# A minibinder against a Verrucomicrobiota metallopeptidase family protein

The binder covered a surface built from target helices and their adjoining loops, where leucines and a phenylalanine lay among charged side chains. The target was a metallopeptidase family protein from a Verrucomicrobiota bacterium, possibly a single domain of it, and the binder was a 63-residue protein rich in β-strands.

Target: MKTDLHRLAAESVRHIRSRLPAELRSASEPVVTLYQDVPDPAVLQQGFEPDLLGLFEGASRMEADPISSDSPPRIILYLENLWNLAGGDPKIFAEEVRTTYLHELGHFLGFDEDDLMMRNLD

Starting binder: MRRTLRLRGRIVRSPSVLLQSPGRFYVLGRVDDDLVLFAVTAPSREDLNGSENAEVVLRVPRR

This is the structural model for those sequences.
């Protein structure tokens, strides 16, 4: 039986998105999800490691300018790398997809860390 | 530089506020090795730390 990594990943992304609070789901609607096997050479030339699991590209929600945007914000998931990390286990693969997706979505949705006016309480 | 919040007794590393509206914040961060999304009821960003009105909305375990 062949494992269809794209189908498994897309199902995992749909699942985590269905669990998001409506405010976050709506705010992230512009983000396109793309699936590739491994990072392409252009990404590697930017200094990313070949075992990269995911990547957010484009303007974050705080930076978006509808007039000057060249392309939609996007999350790219690297399915061969995720599968290798999962050791060929579909359940672990689905978990790693959800973790990676939510992490990259955080880059799109995240506020400036300067807005966390945390006092050092440690 | 590492940053933390303490939400309902849990140490949250590298927190990001993903969205805020009046009295409500969504905070994403690590608790131990898990990626956790919190919904926090607080009057302002300054009141997030130590909030007892934090709910775990999603927890994604890391292996």

All structures were modelled, and every outcome came from comparing the scores of predicted interfaces, with nothing measured. Each variant carried a mutation in the binder and was judged against the incumbent, the best design up to that point.

## 1. Q20F

Q20F was predicted to bind far more tightly than the starting design and became the incumbent. In the binder's third strand, Gln20 had touched only target Phe111, whereas Phe20 lay against Glu23, Leu24, Ala27 and Arg61. The ring probably buried a nonpolar patch that glutamine could not cover. The strand also readjusted, with binder Val17 moving its backbone hydrogen bond from target Phe111 to Asp112.

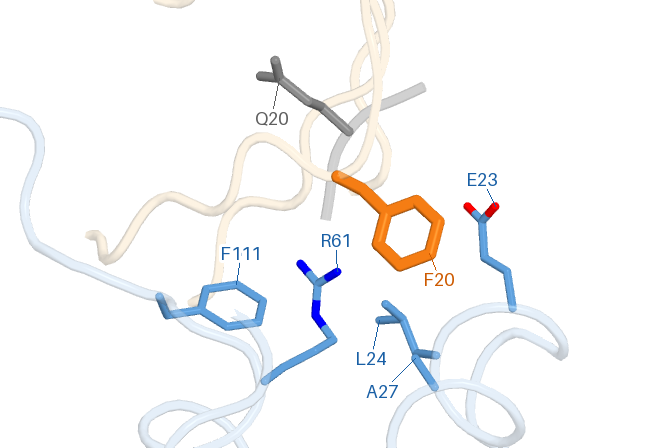
Q20F with target Glu23, Leu24, Ala27, Arg61 and Phe111, showing the old side chain in gray, the new one in orange and target residues in blue. The close-ups each come from a single predicted structure, whose polar contacts are dashed; a bond that most other predictions lack is treated as absent in the text.

## 2. E55R

E55R ranked about the same, so the incumbent stayed. Neither side chain at this sixth-strand position made lasting contact with the target, which may be why the charge reversal was tolerated. Binder Arg24 lost a contact with target Glu23 at no evident cost.

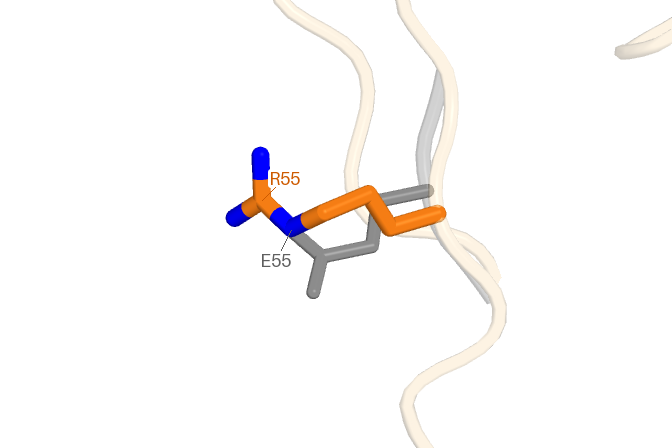
E55R, with no target residue near enough to draw.

## 3. F20H

By the score, F20H was far inferior. Histidine kept the contact with target Glu23 but gave up Leu24, Ala27 and Arg61. Like the original glutamine it is polar, suggesting that this site needed a broad hydrophobic face and that aromaticity alone was insufficient.

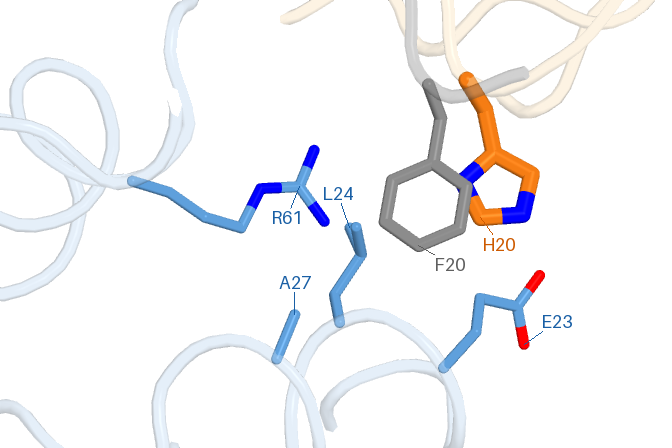
F20H beside target Glu23, Leu24, Ala27 and Arg61.

## 4. S14P

S14P was expected neither to help nor to hurt, and was not kept. Ser14, in a binder loop, had no persistent contact, and proline only grazed target Met118 and Leu121. New hydrogen bonds, from binder Ser16 to the target Asp112 backbone and from the binder Arg59 backbone to target Arg19, brought no net advantage.

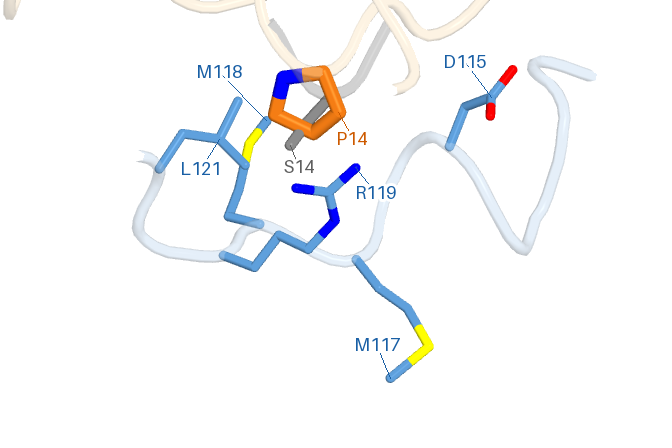
S14P near target Asp115, Met117, Met118, Arg119 and Leu121.

## 5. V17P

The V17P variant ranked far worse, and no reliable binding mode emerged for it. Val17, in the third strand, had hydrogen-bonded backbone to backbone with target Asp112 and touched Asp114. Proline lacks an amide hydrogen and fits poorly into strands, so it may have disrupted that pairing.

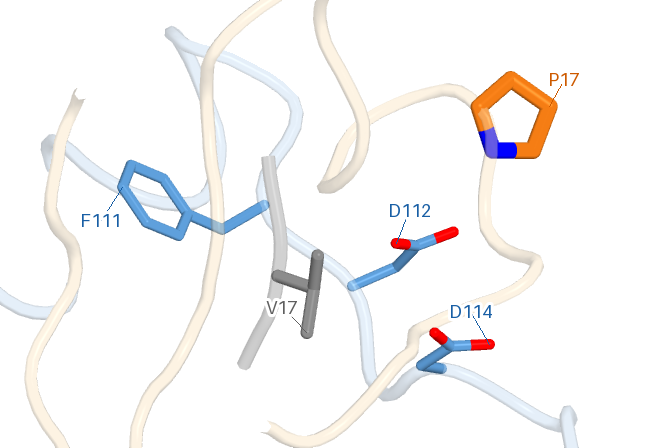
V17P laid onto the incumbent's pose, with target Phe111, Asp112 and Asp114.

## 6. A39S

A39S was predicted to bind worse. Neither alanine nor serine at this fifth-strand position engaged the target consistently, so the contacts did not explain the decline.

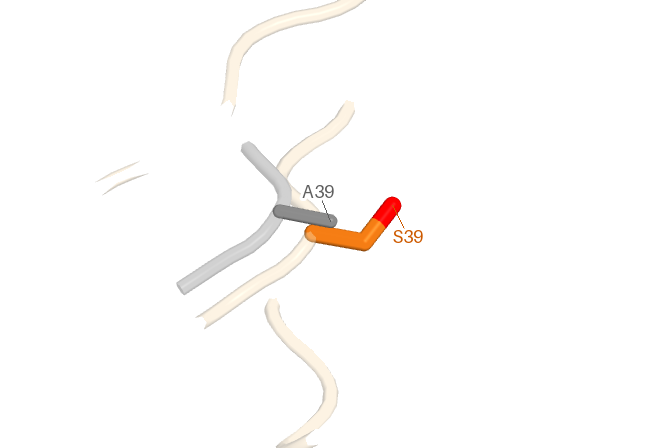
A39S, with no target residue within drawing range.

## 7. V17K

With V17K, predicted binding was much weaker, and the binder could not be placed with confidence. Lysine might have complemented target Asp112 and Asp114, and unlike proline it retains its amide hydrogen. Both replacements, however, removed a β-branched residue that may have held the strand in shape for its backbone bond to Asp112.

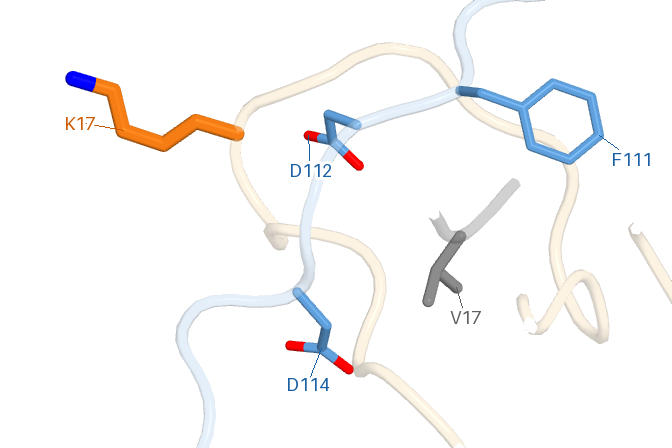
V17K superposed on the incumbent's pose, with target Phe111, Asp112 and Asp114.

## 8. L18F

L18F was expected to hurt considerably. Leu18, in the third strand, had nestled against target Leu109, Gly110 and Phe111. Phenylalanine kept these partners and reached target Arg61, but binder Phe20 lost Arg61, and the binder Arg63 backbone lost a hydrogen bond to target Glu95. The added bulk seemed to compete with the neighbouring ring.

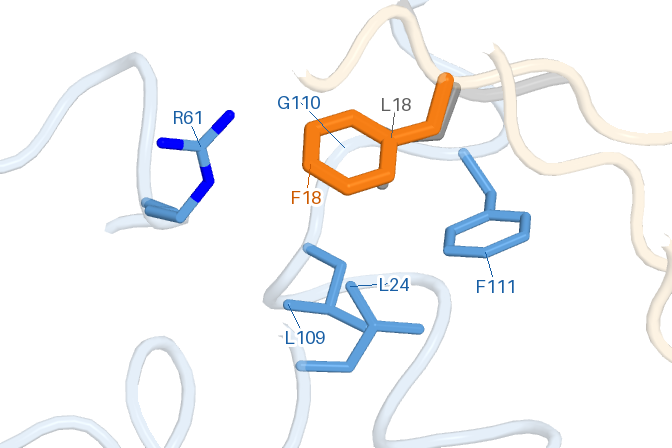
L18F among target Leu24, Arg61, Leu109, Gly110 and Phe111.

## 9. L58I

L58I ranked better and replaced the incumbent, with Phe20 carried forward. In the sixth strand, Leu58 had contacted target Ile16, Arg19 and Leu102; isoleucine exchanged Leu102 for Leu20. Binder Val60 also gained target Arg98, while binder Leu37 lost target Pro21. Since size was unchanged, the benefit plausibly came from a better-fitting shape or isoleucine's preference for strands.

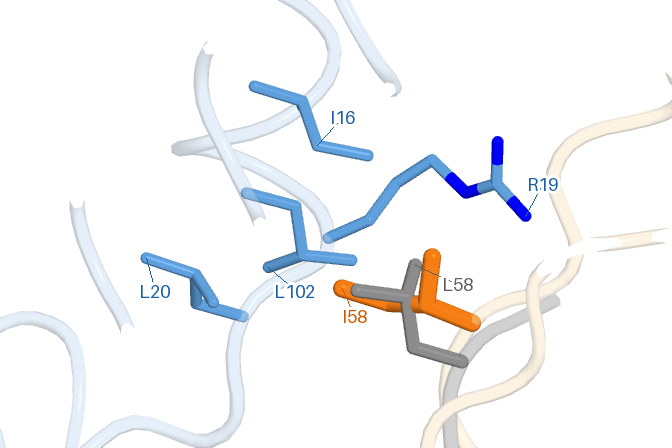
L58I with target Ile16, Arg19, Leu20 and Leu102.

## 10. L18R

L18R was far inferior by the score and yielded no dependable model of the complex. Arginine put a long, charged side chain where leucine had met target Leu109, Gly110 and Phe111. Together with L18F, this suggested a snug nonpolar site with little room for anything larger.

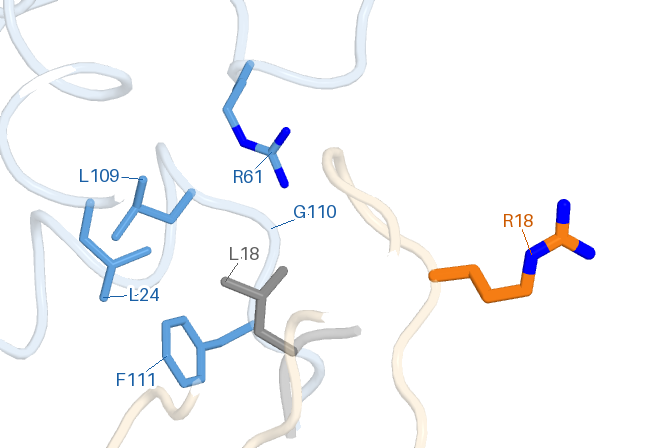
L18R overlaid on the incumbent's pose, with target Leu24, Arg61, Leu109, Gly110 and Phe111.

## 11. L35Y

Predicted binding was much worse for L35Y, whose position on the target became uncertain. Leu35, in the fifth strand, had rested against Thr99, Leu102 and His103 on a target helix. That close fit may have left no space for a rigid ring and its hydroxyl.

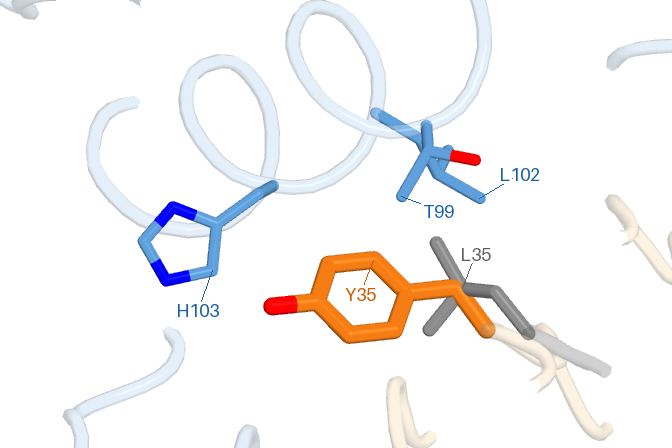
L35Y alongside target Thr99, Leu102 and His103.

## 12. V17M

V17M ranked far worse, with no convincing docked arrangement. In this incumbent, Val17's only steady interaction was its backbone bond to target Asp112. Methionine is hydrophobic but unbranched, so its result, with those of proline and lysine, supported the inference that valine mattered for strand geometry.

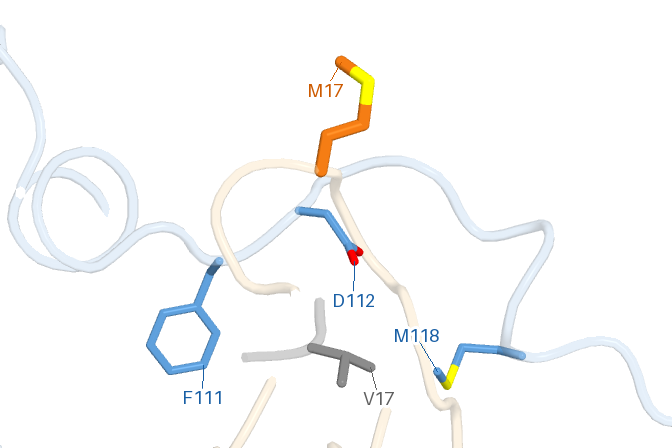
V17M placed on the incumbent's pose, with target Phe111, Asp112 and Met118.

## 13. R45Y

The R45Y variant was predicted to bind far more weakly. Arg45, in a binder loop, had formed a salt bridge with target Asp112, whereas tyrosine found no stable partner. The binder shifted, losing the Val17 bond to Asp112 and the contacts of its Leu18 and Tyr26 with target Gly110 and Phe111, respectively. New contacts with target Leu24, Thr99 and Gly110 did not compensate. The charge pair had probably helped anchor this edge.

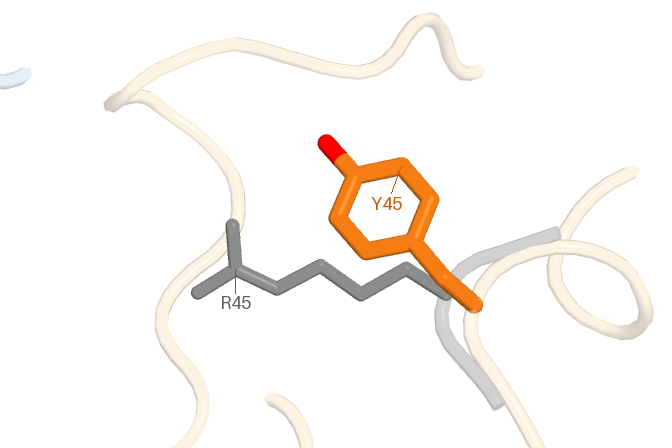
R45Y with the old binder laid onto the new pose, and no target residue close enough to draw.

## 14. R30Q

R30Q was expected to hurt. Arg30, in the fourth strand, had only brushed target Thr99 and His103, and glutamine brushed Leu121 instead. Such faint contacts explained little, although losing a positive charge near an acidic target may have contributed.

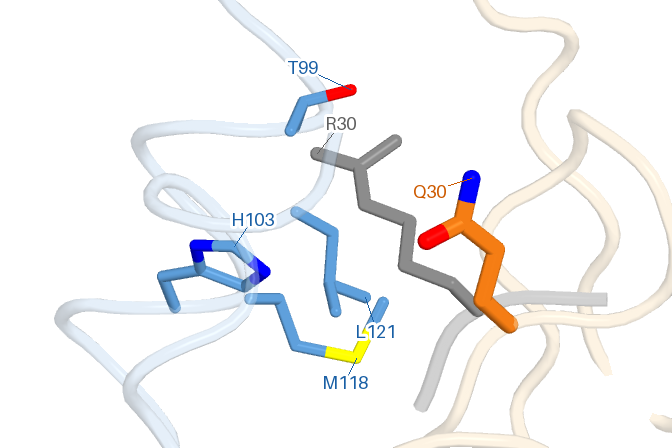
R30Q near target Thr99, His103, Met118 and Leu121.

## 15. L37F

L37F ranked much worse than the incumbent and had no well-defined placement on the target. Leu37, in the fifth strand, had leaned on target Phe111, as did binder Leu18, Tyr26 and Leu28. A larger ring probably overcrowded this hydrophobic cluster.

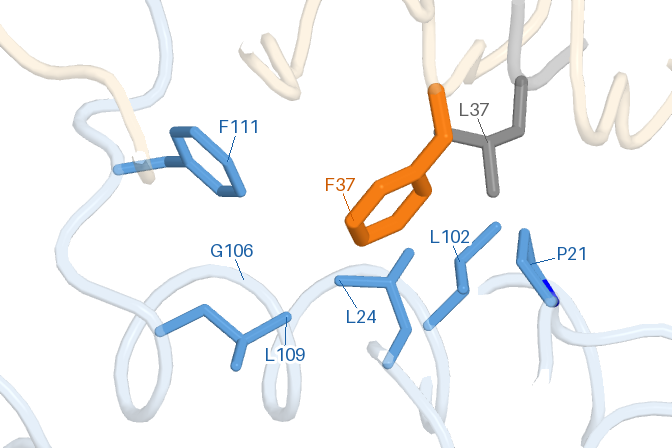
L37F amid target Pro21, Leu24, Leu102, Gly106, Leu109 and Phe111.

## 16. N49L

By the score, N49L was inferior. Asn49, in a binder loop, had no regular target partner. Leucine just reached target Asn120, and binder Ser16 gained a contact with target Glu113. These small additions did not account for the loss, which might have reflected a greasy side chain left exposed.

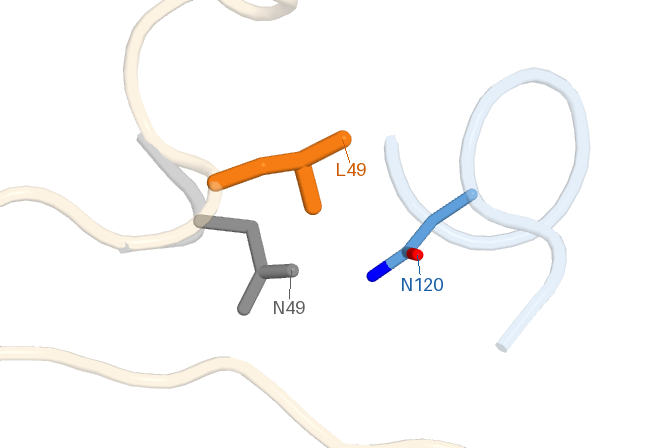
N49L beside target Asn120.

## What this target wants

The best design overall was Q20F+L58I, which ranked far better than the start and had a confidently predicted interface.

Final binder: MRRTLRLRGRIVRSPSVLLFSPGRFYVLGRVDDDLVLFAVTAPSREDLNGSENAEVVIRVPRR

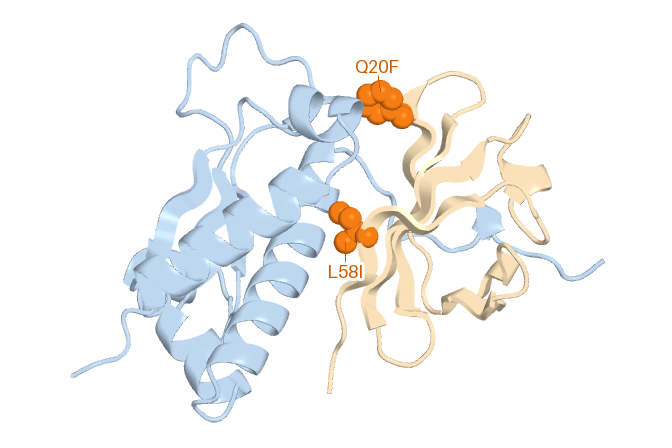
The final complex, with the target in pale blue, the binder in pale orange and the side chains changed from the start as orange spheres.

The predictions favored a closely fitted hydrophobic face. On the binder, that meant phenylalanine at position 20, over target Leu24 and Ala27, and isoleucine at 58, against target Ile16, Arg19 and Leu20. Leucine was preferred at 18 and 37, around target Phe111, and at 35, against target Thr99, Leu102 and His103. Binder Tyr26 and Leu28 completed this face but were never varied.

At the rim, the predictions favored two holds on target Asp112: a backbone hydrogen bond from binder Val17 and a salt bridge from binder Arg45. Binder Arg24 and Arg62, both untested, also paired with target Glu23 and Glu96.

The changes to avoid, by these predictions, were polar residues at binder position 20, larger side chains at 18, 35 or 37, and the loss of Val17 or Arg45. Mutations with little or no target contact offered no gain: those at 14 and 55 were neutral, while those at 30, 39 and 49 ranked worse.